Designing a minibinder against a plasmid stabilization system protein

The binder covers a surface of helices, strands and loops on a plasmid stabilization system protein from Cyanobacteriota, where aromatic and aliphatic side chains lie among polar and charged ones.

Target sequence: MTEKYQIIIQPAAQRAIEEAYLWFSNFSHRKARTWLEGLYKSILSLEKMPSRCSLAFENNFFDSEIRQLIYGKGRNSYRILFTIVDDTVQILFVRHAAQKPMIDESDEE

Starting minibinder, 65 residues: NEKEILKKIAKKLNIKSWEDLFKYAPEIYKIMKKKGKKKAKKIGKFLLRMVIKLGDEGWKEIQSQ

Predicted starting complex, target first:
């Protein structure tokens, strides 16, 4: 059993993080920095027990155990999408939680 | 061939990056389900592998040829 996972942030996830950061910066550079620091702390928490996080709707499309970690509260929360491969946590993408899921579970048969 | 199917869908939906792929995945899935649920899942698994293994180079690989 792996006790500490390596974190790999995929380029698409990094660009999504930067896009959100710039969005917050239009309102406040201080809020943007605080948001970014909290987001990275949440990502780093996945070094331990990443399988504690719930499976995401995106599993239906990717046919893989894609999990999500929710960062933030209310209408400004973000979904951190990741998967676990061997001893690594692969951070695939970051989406605003108010956006519709990529695949609806009601389409499942 | 998963690569060729993805190139056609990417062209149809004007998908230019992994970011676009994640954003439009529901539409992609609906198109692929019409070709068969098992095939749709294979393509999704192939995409995830390409993202993990190759990152942005994986996207270039899908668009090659």
């Amino acid at each position: 059993m792996t006790e500490k996972y390596q974190i790999i942030i995929q380029p698409a996830a990094q660009r999504a993080i930067e896009e959100a950061y710039l969005w917050f910066s239009n309102f406040s550079h201080r809020k943007a920095r605080t948001w970014l620091e909290g987001l990275y702390k949440s990502i780093l928490s996945l070094e331990k027990m990443p399988s504690r996080c719930s499976l995401a709707f995106e599993n239906n499309f990717f046919d893989s155990e894609i999990r999500q970690l929710i960062y933030g509260k209310g209408r400004n929360s973000y979904r951190i999408l990741f998967t676990i491969v061997d001893d690594t946590v692969q951070i695939l993408f970051v989406r605003h939680a108010a956006q519709k899921p990529m695949i609806d579970e009601s389409d499942e048969e | 061939n998963e690569k060729e199917i993805l190139k056609k869908i990417a062209k149809k939906l004007n998908i230019k990056s992994w970011e676009d792929l994640f954003k439009y995945a529901p539409e992609i899935y609906k198109i692929m389900k019409k070709k068969g649920k098992k095939k749709a899942k294979k393509i999704g698994k192939f995409l995830l592998r390409m993202v993990i293994k190759l990152g942005d180079e994986g996207w270039k690989e899908i668009q090659s040829q």

The binder's second and third helices meet the target around Phe61, Phe62, Leu92 and Phe93, and its fourth reaches target Pro11 and Arg15. All structures and outcomes here come from computation, not experiment. Each design is made from, and compared with, the best so far, called the template. Substitutions always refer to the binder.

Say we engineer K33N and G44Y into the binder. Gain, loss, or no real change in predicted binding?

Prediction: Loss. Binder Lys33, in helix 2, hydrogen-bonds to the backbone of target Asp107, while Gly44, in helix 3, grazes target Phe61 and Phe62. The variant cannot be placed reliably. Asparagine may be too short, or tyrosine too bulky.

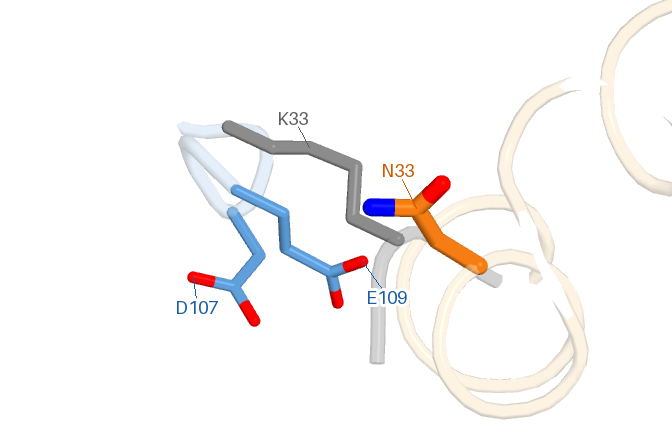
K33N near target Asp107 and Glu109, with the old side chain gray, the new one orange and target residues blue. Dashes in these pictures mark polar contacts in a single prediction; a bond that most other predictions lack is treated as absent in the text.

How do Y29H and D56Q alter the modelled interaction?

Prediction: It is diminished. Binder Tyr29 rests against target Asn60, Phe61 and Ile103, and binder Asp56 forms a salt bridge with target Arg15. No dependable pose emerges, but a smaller ring and a lost charge could each contribute.

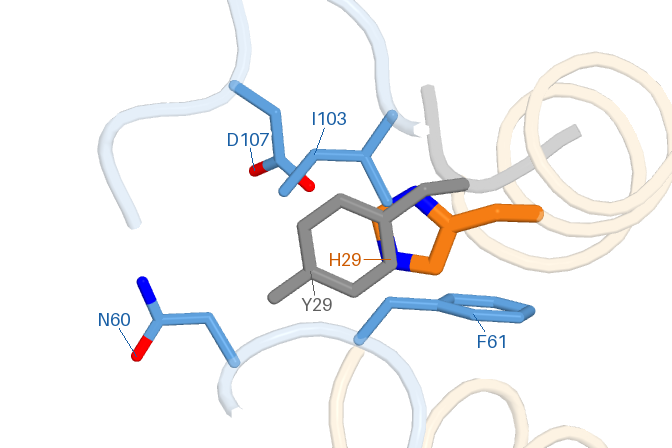
Y29H beside target Asn60, Phe61 and Ile103.

Would A25M with P26E be expected to mature affinity?

Prediction: Yes, computed affinity improves, and this becomes the template. In helix 2, Ala25 touches target Phe61 and Met102, whereas Met25 spans Phe61 and Phe62. Position 26 trades target Met102 for Phe57. Flexible methionine suits aromatic rings, and removing proline may steady the helix, though the effects are not separated.

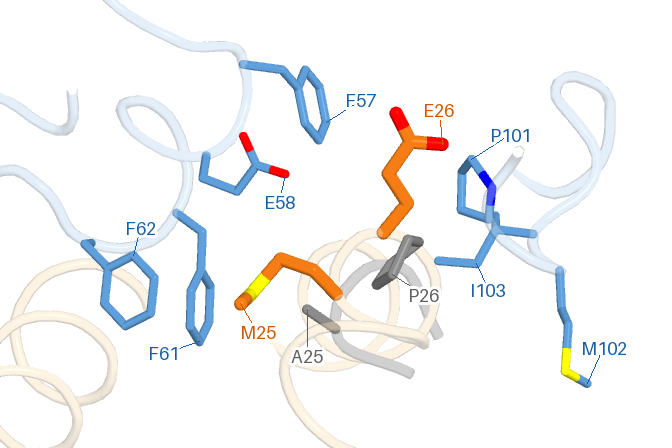
A25M and P26E with target Phe57, Phe61, Phe62 and Met102.

After K23E and M32E, is the design predicted to bind worse than the template?

Prediction: Yes, far worse. In helix 2, Lys23 leans on target Phe93 and Met32 on target Phe61. The variant's placement is uncertain. Putting charge where methionine covers a ring is plausibly costly, but this pair cannot assign blame.

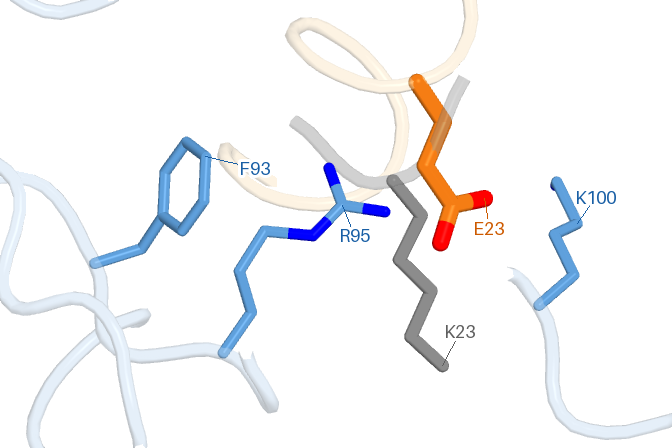
K23E near target Phe93, Arg95 and Lys100.

Suppose we introduce E19F and V51N. Does modelled binding rise, fall or hold?

Prediction: It falls. Binder Phe19 keeps the packing against target Ala12, Arg15 and Phe93 and adds the target's Ala16 and Glu19. However, the salt bridges from binder positions 19 and 56 to Arg15 both vanish, which extra packing apparently cannot repay. Position 51 only brushes target Gln10 and Leu92, before and after.

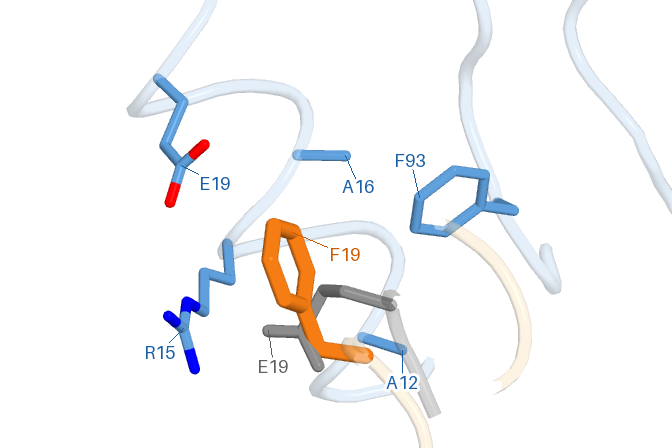
E19F among target Ala12, Arg15, Ala16, Glu19 and Phe93.

What do E19A and E26D do to the computed interaction?

Prediction: It is greatly diminished. Alanine cannot make binder Glu19's salt bridge to target Arg15, and aspartate shortens the side chain that meets target Phe57. With no trustworthy pose, the lost charge is only a suspect.

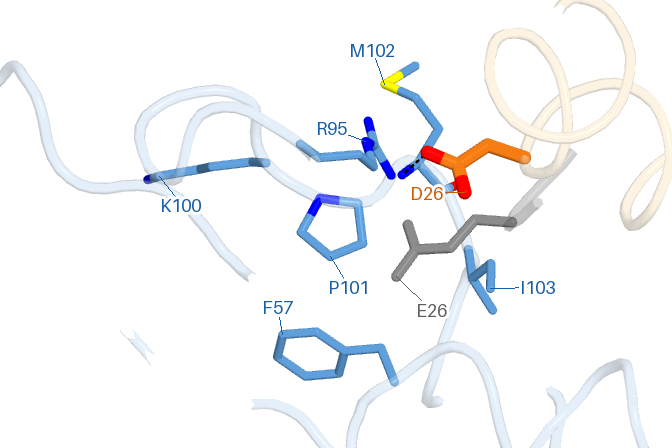
E26D near target Phe57, Arg95 and Lys100.

Would E27M count as affinity-maturing in the model?

Prediction: No, it sharply erodes predicted affinity. Binder Glu27, in helix 2, has no lasting contact with the target, and the variant cannot be positioned with confidence. The contacts do not explain this result.

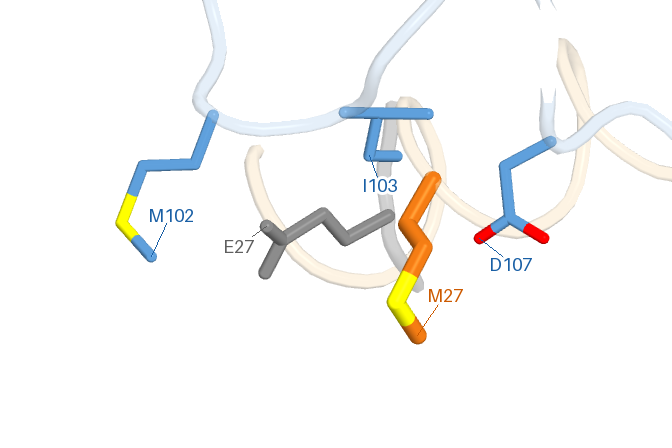
E27M overlaid on the template's pose, with target Met102, Ile103 and Asp107.

Is the binder expected to be worse than the template after K34Q?

Prediction: Yes, far worse. Lys34, also in helix 2, makes no consistent target contact, and the glutamine variant has no reliable pose. Again, the contacts offer no reason.

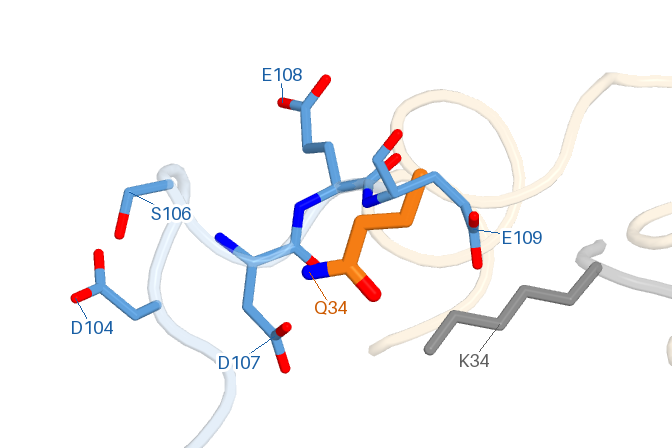
K34Q overlaid on the template's pose, with target Asp104, Asp107, Glu108 and Glu109.

Say we make Y24N and L47I. Gain, loss, or no real change in predicted binding?

Prediction: Gain, and both join the template. Binder Tyr24 skims target Met102, while Asn24 has no regular partner. In helix 3, Leu47 meets target Phe61 and Phe62, while Ile47 meets only Phe62. These reduced contacts do not account for the gain, and neither substitution can be credited alone.

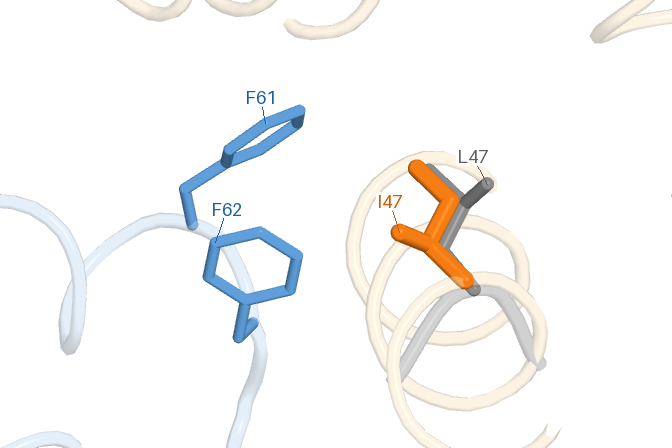
L47I beside target Phe61 and Phe62.

How do N24Y, M25A and E26P alter the modelled interaction?

Prediction: It is diminished. All three restore starting residues. Binder Met25 covers target Glu58, Phe61 and Phe62, but Ala25 reaches only Phe61, which binder Ile28 now leaves. Pro26 returns to target Met102, and Tyr24 finds no stable contact. Thinner coverage of the rings is a likely cause.

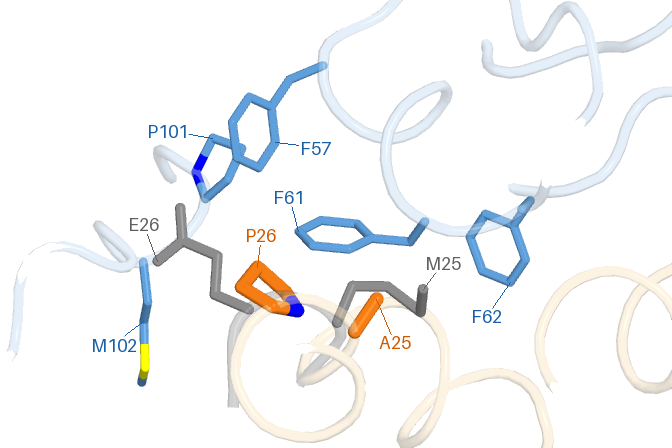
E26P and M25A, with the old binder overlaid on the new pose, near target Phe57, Phe61, Phe62 and Met102.

Would E19F with I52Q be expected to mature affinity?

Prediction: No, computed affinity erodes. In helix 3, Ile52 touches target Gln90; Gln52 adds target Thr83 and Val85, plus a backbone hydrogen bond to Gln90. Binder Phe19 again packs more widely but gives up the salt bridge to target Arg15. Both designs with E19F lose, which suggests, without isolating it, that this charge matters.

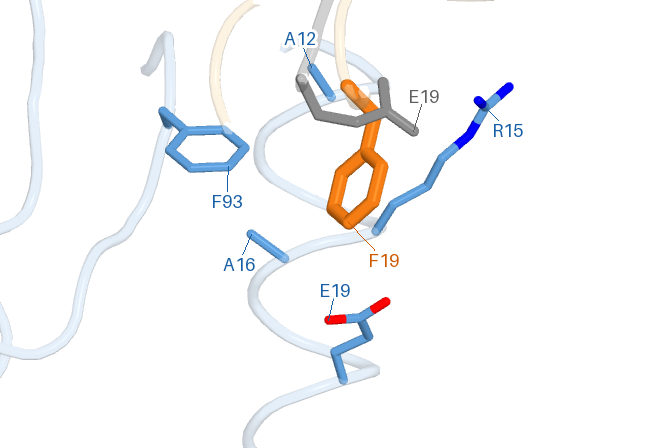
E19F facing target Ala12, Arg15, Ala16, Glu19 and Phe93.

After F22E, is the design predicted to bind worse than the template?

Prediction: Yes, far worse. Phe22, in helix 2, nestles against target Phe62, Leu92 and Phe93. Glu22 keeps only Phe93 of these and forms a salt bridge with target Arg95, while binder Glu19 and Lys23 slip off Phe93. The new ion pair seems a poor exchange for buried hydrophobic surface.

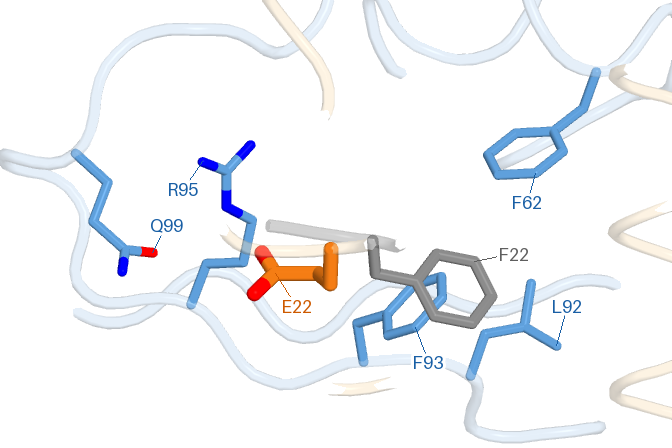
F22E among target Phe62, Leu92, Phe93 and Arg95.

Suppose we introduce V51I and D56L. Does modelled binding rise, fall or hold?

Prediction: It falls steeply. Binder position 51 contacts target Gln10 either way. In helix 4, Leu56 still rests on target Pro11 but lacks aspartate's salt bridge to Arg15, and binder Glu19 loses touch with target Phe93. The missing charge is the likelier cause.

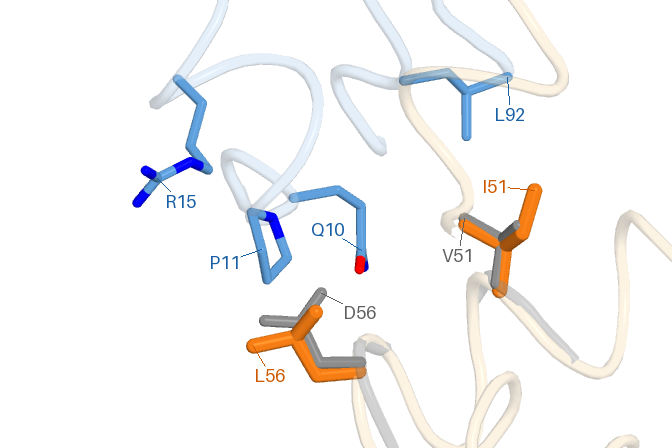
V51I and D56L with target Gln10, Pro11 and Arg15.

What does V51I alone do to the computed interaction?

Prediction: It is enhanced, and Ile51 enters the template. Like valine, it lies against target Gln10, perhaps more snugly, and binder Phe22 gains a backbone hydrogen bond to target Arg95. This also pins the preceding loss on D56L.

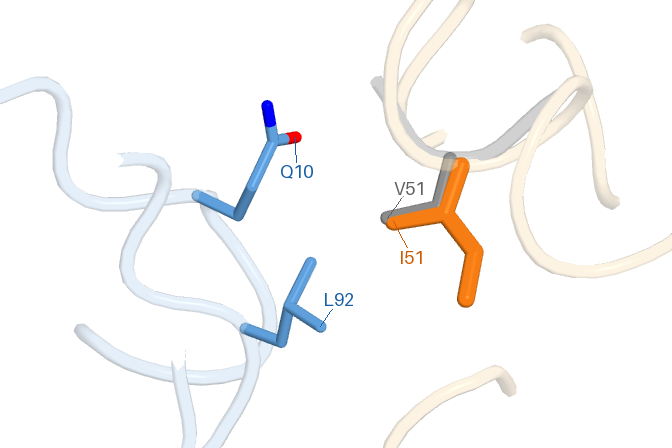
V51I beside target Gln10 and Leu92.

Would M25L, A40Y and L48W together count as affinity-maturing in the model?

Prediction: No, predicted affinity drops sharply. Binder Leu25 keeps methionine's partners, and Tyr40, like alanine, makes only glancing contact near target Phe61. In helix 3, Leu48 fits against target Phe62, Ile66 and Leu92; Trp48 leaves Phe62 and adds target Ser64 and Thr83. Tryptophan may be too large here, though it is not tested alone.

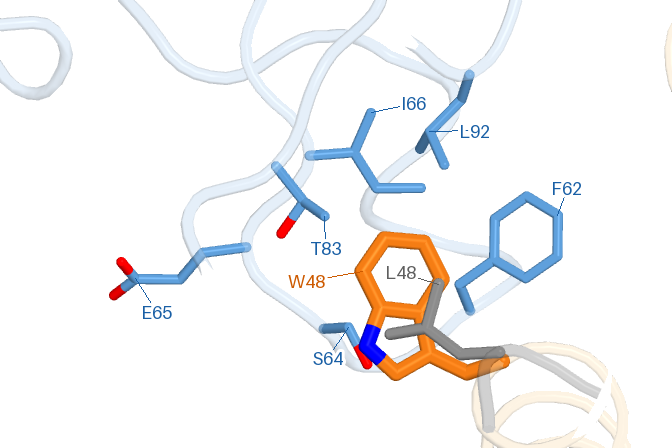
L48W among target Phe62, Ser64, Ile66, Thr83 and Leu92.

Is the binder expected to be worse than the template after K23E, I28V and I31E?

Prediction: No, it is modelled to bind better, and all three are kept. Binder Glu23 stays on target Phe93 but loses lysine's salt bridge to target Glu19 and backbone hydrogen bond to target Arg95. Binder Val28 still meets target Phe61, and position 31 remains without a regular contact. Elsewhere, binder Leu21 reaches target Phe61, binder Met25 reaches target Met102, and binder Lys45 hydrogen-bonds to target Phe62, backbone to backbone. The helices may be settling more favorably. Since K23E is tolerated here, M32E looks the likelier source of their earlier joint loss.

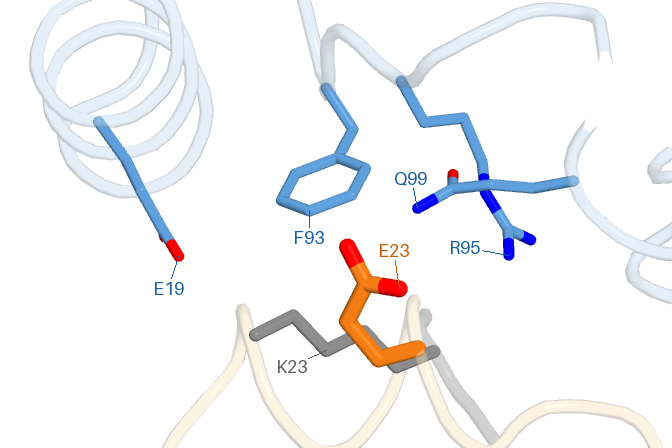
K23E near target Glu19, Phe93 and Arg95.

This last design is the best overall, predicted to bind far better than the start. It carries K23E, Y24N, A25M, P26E, I28V, I31E, L47I and V51I.

Final sequence: NEKEILKKIAKKLNIKSWEDLFENMEEVYKEMKKKGKKKAKKIGKFILRMIIKLGDEGWKEIQSQ

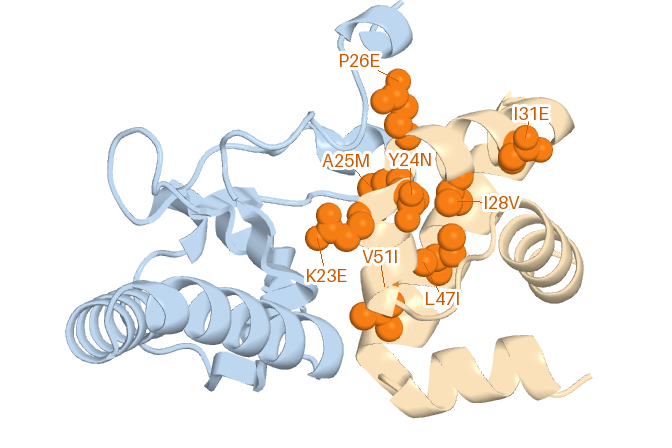
The final complex, with the target pale blue, the binder pale orange and side chains that differ from the start as orange spheres.

The predictions favor a binder that covers target Phe61, Phe62, Leu92 and Phe93 with well-fitted hydrophobic side chains: aromatic Phe22 and Tyr29, flexible Met25 and Met32, and aliphatic Ile47 and Leu48, with Ile51 against target Gln10. They also favor acidic residues at binder positions 19 and 56 to pair with target Arg15, while binder Glu26 and Lys45 pair with target Lys100 and Asp63 in the final model. They argue against removing the acids near Arg15, putting glutamate at binder position 22 or probably 32, and, less certainly, using tryptophan at 48. E27M and K34Q are disfavored too, so a position without steady target contact is not necessarily free to change.